Shaping a minibinder against SepF

The target is the cell division inhibitor SepF from Lentzea flaviverrucosa: MRLDDTAKFQPTAYRDLRSLGETYRDGQPVLLDLTDTSDADAKRFVDVSAGLVFHARGSMDKVSSRVFILTPPLKNPKQRDLG

The starting design is a 91-residue minibinder: SKEEIKKLKKEIKEVVKLLKKKGESKEEIKKKVKKLAKKNKISKKAKDSVLDTVDVFFELDEEKQKLFLKGLIDLVEDSGDPDLLEFFLNN

Backbone model:
Amino acid sequence: MRLDDTAKFQPTAYRDLRSLGETYRDGQPVLLDLTDTSDADAKRFVDVSAGLVFHARGSMDKVSSRVFILTPPLKNPKQRDLG
Amino acid sequence: SKEEIKKLKKEIKEVVKLLKKKGESKEEIKKKVKKLAKKNKISKKAKDSVLDTVDVFFELDEEKQKLFLKGLIDLVEDSGDPDLLEFFLNN
């Protein structure tokens, strides 16, 4: 996966996770950047984002202490494109 | 609607309590979820989404199950955006 195809999100409120979820369900990898987020909000955003990813049967990987990559499920390009 | 979201939140809270208990199979929990959906008068679409959410939970290992439940609790109790909960459940 190339990071230049990845949508970057720096959420400041729960509402921002809706846009992240829409992008993710469209099959685009998401970079979740919480480096400027309070500890309490970061935990909540990670919990909800992990739930979105698990619900879609995708994967969530930690890139650094406050940066995560959310990868949509892949069987083959045809399955992924159908969402 | 606001009323439908309130009913859905109540359903999810009750389902989370069921998923935290030990000793029940996925099928036993899904049966109880269907009874709760009837009691709470949630739509068939919402009921099917909650049943799918139970299926997801049982596909996860124990550590991921804990994270999944925390995410559901946060959406129900801490989120000010009811549209996010509905989005989360509609795969």
């Amino acid at each position: 996966m190339r990071l230049d195809d990845t949508a970057k999100f720096q959420p400041t409120a729960y509402r921002d996770l809706r846009s992240l979820g829409e992008t993710y369900r469209d099959g685009q990898p998401v970079l979740l950047d919480l480096t400027d987020t309070s500890d309490a909000d970061a935990k909540r955003f990670v919990d909800v984002s992990a739930g979105l990813v698990f619900h879609a049967r995708g994967s969530m990987d930690k890139v650094s202490s406050r940066v995560f990559i959310l990868t949509p499920p892949l069987k083959n390009p045809k399955q992924r494109d159908l969402g | 609607s606001k009323e439908e979201i309130k009913k859905l939140k109540k359903e999810i809270k009750e389902v989370v309590k069921l998923l935290k208990k030990k000793g029940e199979s996925k099928e036993e929990i899904k049966k109880k979820v269907k009874k709760l959906a009837k009691k709470n008068k949630i739509s068939k679409k919402a009921k099917d989404s909650v049943l799918d959410t139970v299926d997801v939970f049982f596909e996860l290992d124990e550590e991921k199950q804990k994270l999944f439940l925390k995410g559901l609790i946060d959406l129900v109790e801490d989120s000010g955006d009811p549209d996010l909960l509905e989005f989360f459940l509609n795969n």

The site is mostly helical. One target stretch supplies Y14, L17, R18, G21, E22 and R25; another runs from K43 through D47, G51, F54 and H55 to A56, followed by R57 in a loop. The binder faces it with helices 3 to 5 and their loops. Every complex here is a model, and every binding outcome is a prediction rather than a measurement. Each trial swaps binder residues in the working design, the best so far.

1. Suppose we make the swaps L84->Y/F88->L. Would that be an upgrade for binding? No, a large predicted downgrade. In helix 5, L84 rests against target Y14, L17 and R18, while F88 covers target G51, L52 and H55. The variant has no reliable pose. Tyrosine may crowd the first spot, or leucine may underfill the second.

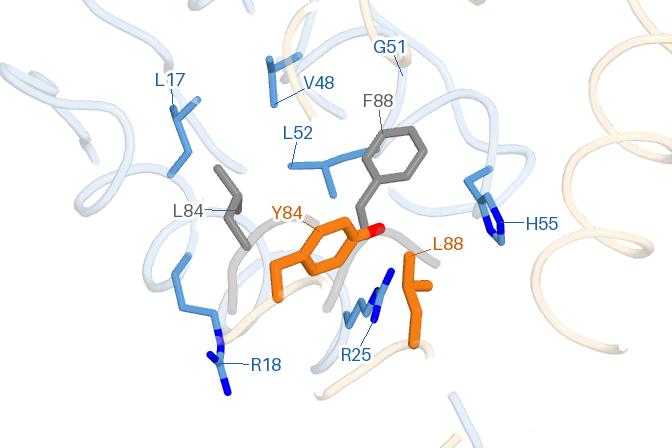
L84->Y/F88->L, overlaid on the earlier pose near target L17, R18, G51 and H55, with old side chains gray, new ones orange and target residues blue. Throughout, dashed lines are the polar contacts of just the one model drawn; some don't hold up in repeat predictions, and the text doesn't count them.

2. Is the D52->K variant going to bind the target worse? No, about equally, by prediction. The helix 3 aspartate only grazes target H55. Lysine lies against that histidine but brings a positive charge near target R57, so gain and cost may cancel. The swap is set aside.

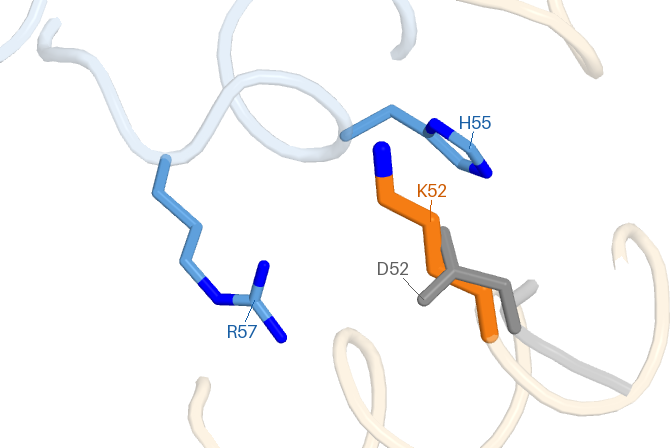
D52->K beside target H55 and R57.

3. How does K64->R look for binding? Unremarkable, with predicted binding unchanged. Both side chains lean on target F54 from helix 4, and their long carbon stems probably serve equally well. K64 stays.

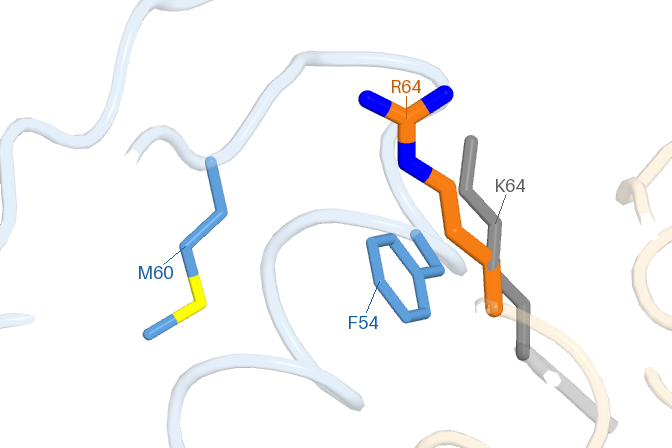
K64->R with target F54 and M60.

4. Does D52->K/F68->Y favour or disfavour binding? It favours binding in the model. Tyrosine in helix 4 keeps the phenylalanine's contacts with target G51, F54 and H55 and adds a hydrogen bond to H55. K52 now bonds to that histidine's backbone too. Since the lysine alone made little difference, the tyrosine probably tips the balance, perhaps in cooperation with it. Both swaps enter the working design.

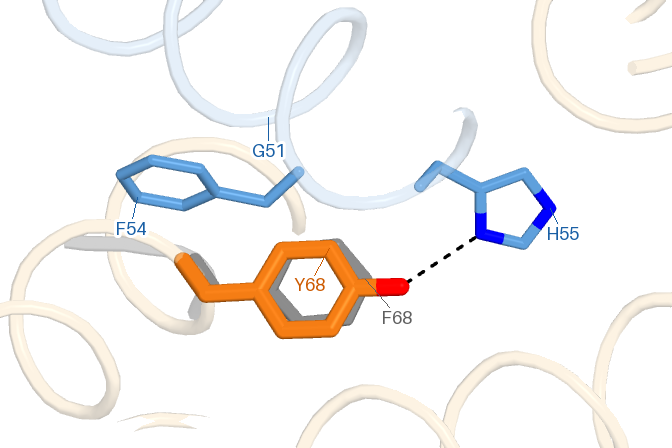
F68->Y with target G51, F54 and H55.

5. Would swapping in V56->A be an upgrade? No, binding is predicted to fall sharply. From helix 3, valine touches target F54, H55 and R57 at once. Alanine yields no dependable pose, presumably because a lone methyl group cannot fill that space.

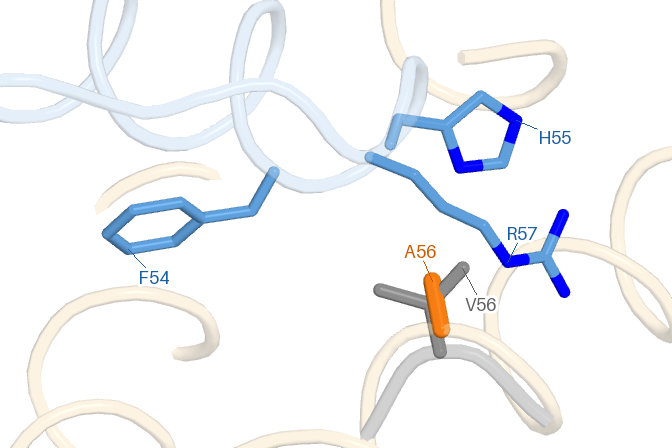
V56->A, overlaid on the earlier pose, with target F54, H55 and R57.

6. Will the K52->Q/L84->D variant bind worse? Yes, far worse in the model. Glutamine still touches target H55 but loses the bond to its backbone. Aspartate forms a salt bridge with target R18 while giving up leucine's packing against Y14, L17 and R18. A charge is probably a poor replacement for that nonpolar cover, though either swap could contribute.

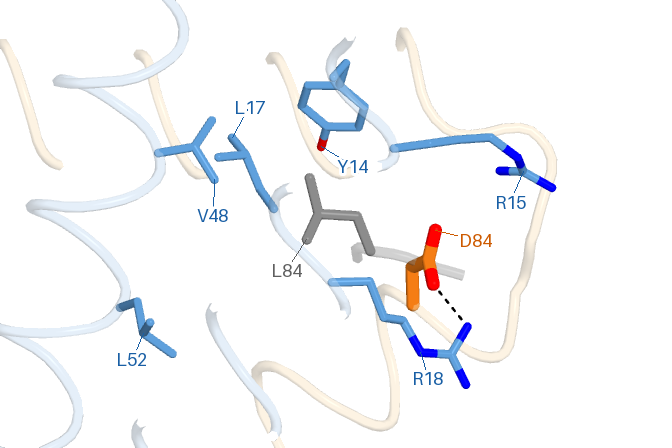
L84->D among target Y14, L17 and R18.

7. How does V56->S look for binding? Very poor; predicted binding deteriorates steeply. As with alanine, no trustworthy pose emerges. Serine is small and polar, and the two results together suggest that the space by target F54, H55 and R57 needs valine's nonpolar bulk.

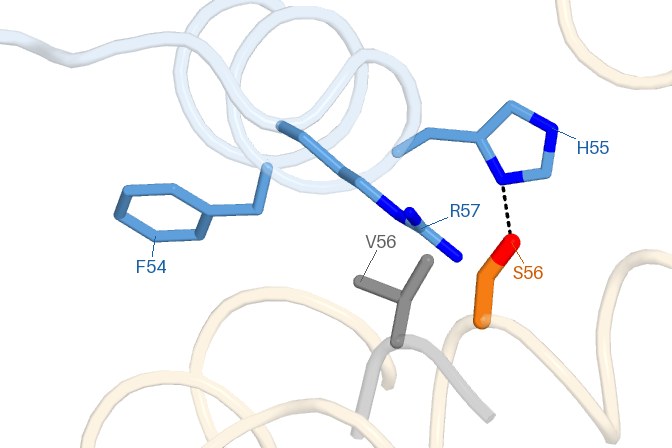
V56->S with target F54, H55 and R57.

8. Is binding favoured or disfavoured by E59->L/F87->V? It is strongly disfavoured, the model says. E59 in helix 3 makes a salt bridge with target R57, and F87 in helix 5 spreads across target R18, G21, E22, R25 and L52. The variant has no convincing pose. Leucine cannot keep the bridge, and valine may be too short and helix-unfriendly, but their effects cannot be separated.

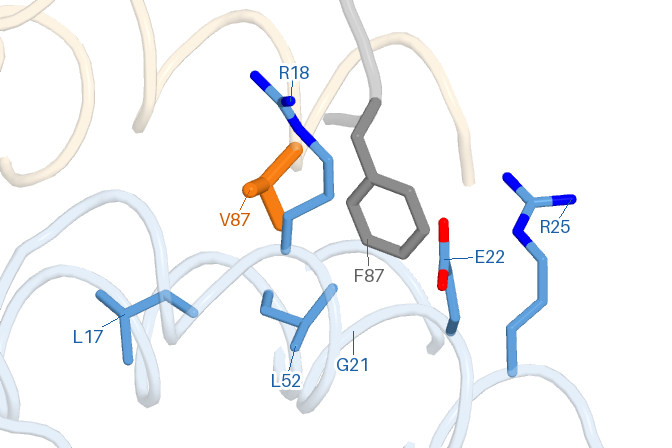
F87->V near target R18, G21, E22, R25 and L52.

9. Suppose we try K52->D/D83->K. Is that an upgrade? No, a predicted downgrade. D52 gains a salt bridge with target R57 but drops lysine's hold on H55. In helix 5, D83 has a backbone hydrogen bond with target R18, whereas K83 sets a positive charge against that arginine. Both the lost hold and the repulsion are plausible costs.

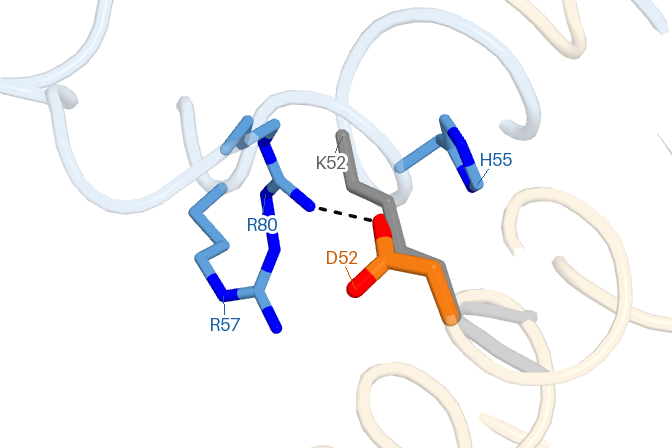
K52->D with target H55, R57 and R80.

10. Is K6->R going to weaken binding? No, it is expected to stay about the same. Neither residue at this helix 1 position keeps steady contact with the target, so the interface has little to respond to. K6 stays.

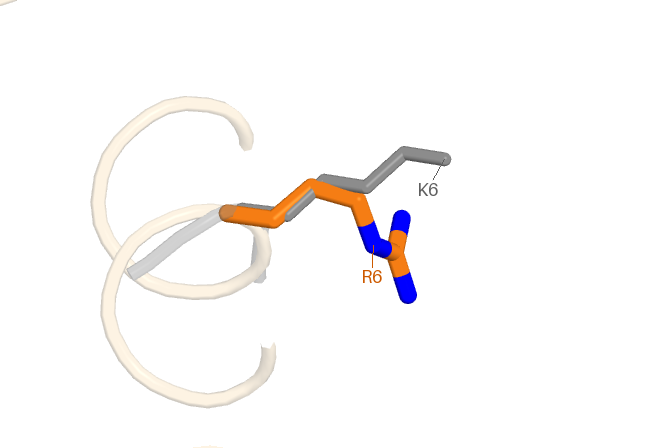
K6->R, with the old binder overlaid on the new pose and no target residue close enough to draw.

11. How does F87->L look? Promising: predicted binding improves. Leucine keeps contact with target R18, G21, E22 and R25, letting go of L52. Elsewhere, binder D74 leaves the like-charged target D47 and gains a salt bridge with R44 and a hydrogen bond to Y14. The smaller side chain may let the binder settle differently, so the benefit could be indirect. L87 is carried forward.

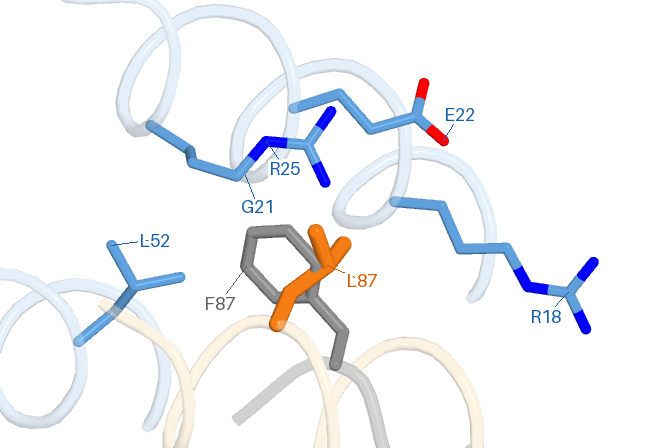
F87->L with target R18, G21, E22, R25 and L52.

12. Does T53->S/K70->N favour or disfavour binding? The prediction is that it favours binding. In helix 3, threonine hardly reaches target H55, whereas serine hydrogen-bonds to it, and binder S49 now does too. In helix 4, asparagine touches target D47 just as lysine does. The extra bonds to H55 are a plausible explanation, but neither swap is tested alone. Both join the working design.

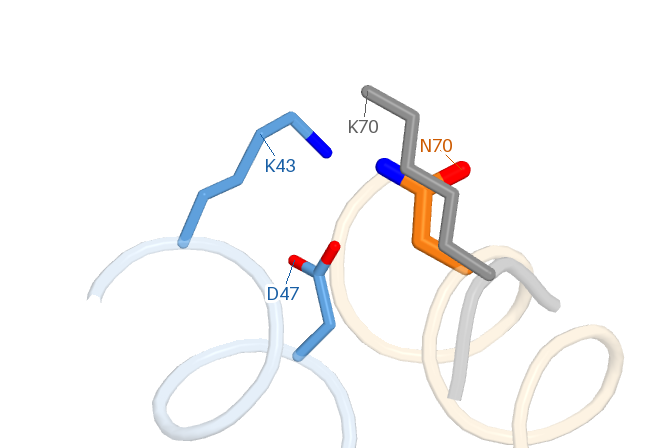
K70->N beside target K43 and D47.

13. Would L75->S/D81->I be an upgrade? No, a large downgrade in modelled binding. L75 in helix 4 only brushes target Y14 and V48, and serine loses even that. In the following loop, isoleucine touches Y14 as aspartate does. These small changes hardly explain the drop, but binder D74 and S79 also lose bonds to target R44. Perhaps the swapped residues help shape this part of the binder.

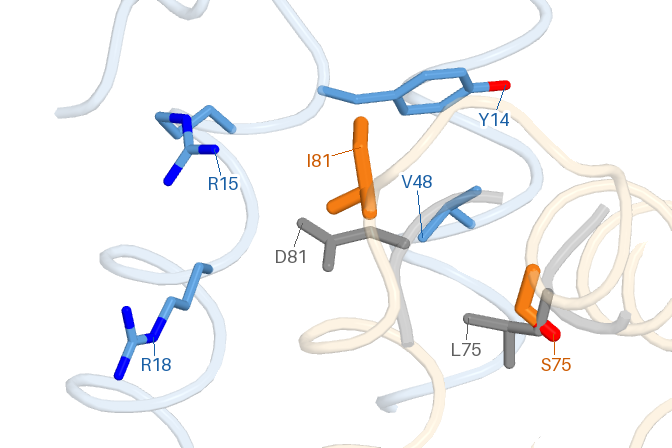
L75->S/D81->I near target Y14, R15, R18 and V48.

14. Is K52->D on its own going to bind worse? Yes, worse, by prediction. Aspartate still touches target H55 and turns a repulsion with R57 into a salt bridge. Yet the bond to the H55 backbone disappears, as does the bond from binder S49 to H55. The two residues performed alike in trial 2, so lysine's value seems to depend on the network since formed around this histidine.

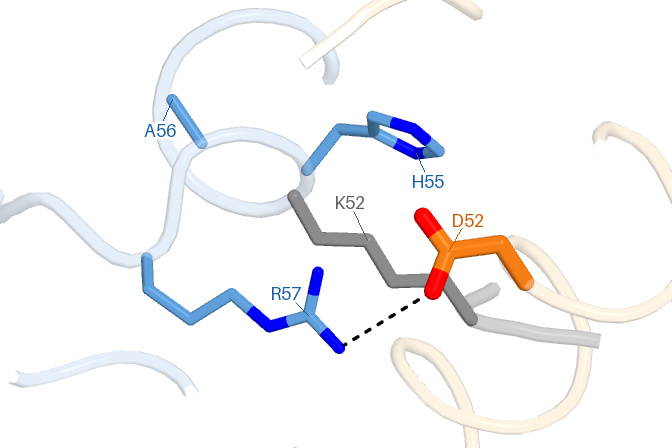
K52->D with target H55, A56 and R57.

15. How does G80->F/D83->Q look for binding? Poor; computed binding deteriorates. Phenylalanine reaches target V48 from a loop position where glycine only skims Y14 and R44. Glutamine reduces the salt bridge D83 now makes with target R18 to a hydrogen bond. Binder D74 also loses R44 and Y14, ending up near target D47 again. The added bulk may distort the loop, though the lost charge could matter as much.

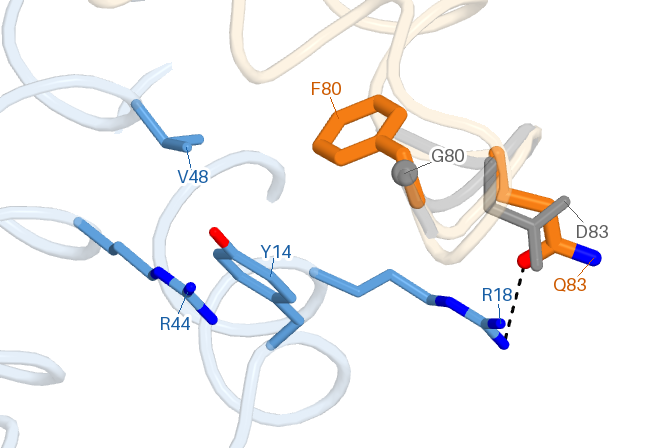
G80->F/D83->Q with target Y14, R18, R44 and V48.

16. Is K52->D/L84->I favourable or unfavourable for binding? Unfavourable, as modelled. D52 again exchanges its hold on target H55 for a salt bridge with R57, while isoleucine preserves leucine's contacts with target Y14, L17 and R18. The aspartate alone already lowers predicted binding, so this says little against isoleucine.

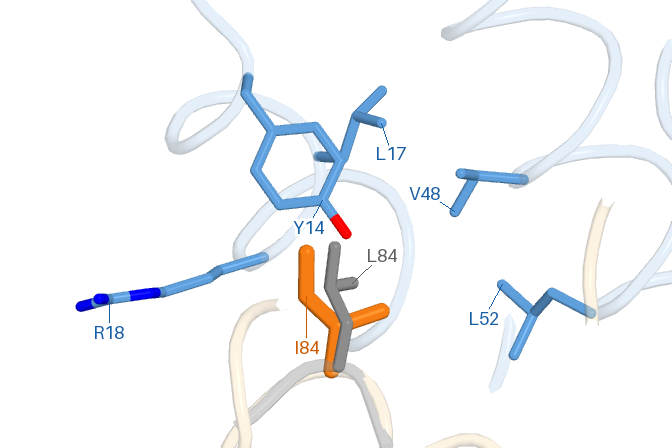
L84->I among target Y14, L17 and R18.

17. Suppose we swap in N70->P. Would that be an upgrade? No, a severe predicted downgrade. N70 rests on target D47 from within helix 4, and the proline variant has no credible pose. Proline lacks the backbone hydrogen a helix needs, so it probably disturbs the helix that also carries Y68 and D74.

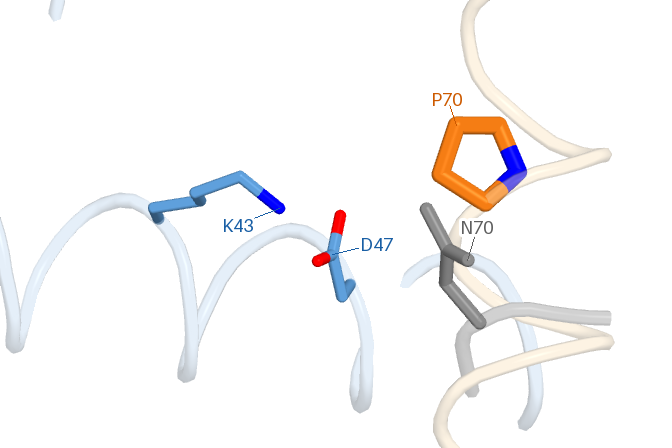
N70->P near target K43 and D47.

The best design comes from trial 12. It carries D52->K/T53->S/F68->Y/K70->N/F87->L, has a confidently modelled interface and is predicted to bind far better than the start.

Its sequence is: SKEEIKKLKKEIKEVVKLLKKKGESKEEIKKKVKKLAKKNKISKKAKDSVLKSVDVFFELDEEKQKLYLNGLIDLVEDSGDPDLLELFLNN

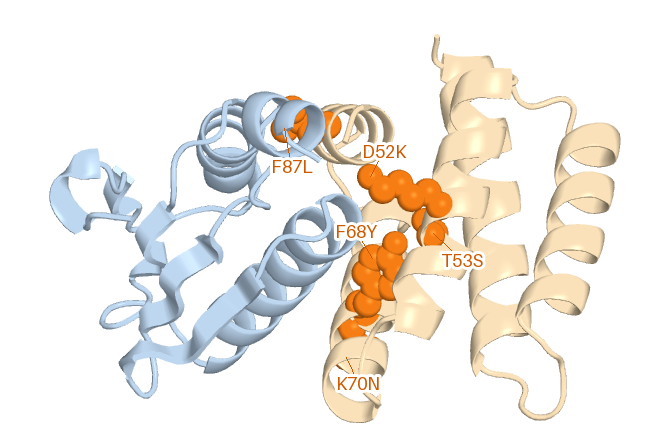
The whole final complex, with the target pale blue, the binder pale orange and side chains that differ from the start as orange spheres.

What does this target want from a binder? The predictions favour nonpolar packing around target F54 and H55, from binder V56, L60, L67, Y68 and F88, together with hydrogen bonds to H55 from S49, K52, S53 and Y68. Along the target stretch from Y14 to R25, they favour medium nonpolar side chains, with leucines at binder 84 and 87. Acidic residues at binder 59, 74 and 83 pair with target R57, R44 and R18, although none is tested alone.

The predictions argue against shrinking binder V56, putting proline into helix 4, or trading the hold on target H55 for a salt bridge. Paired swaps also suggest caution about a charge or a large ring at binder 84, and about changes from 75 to 83 that loosen the grip on target R44 or R18.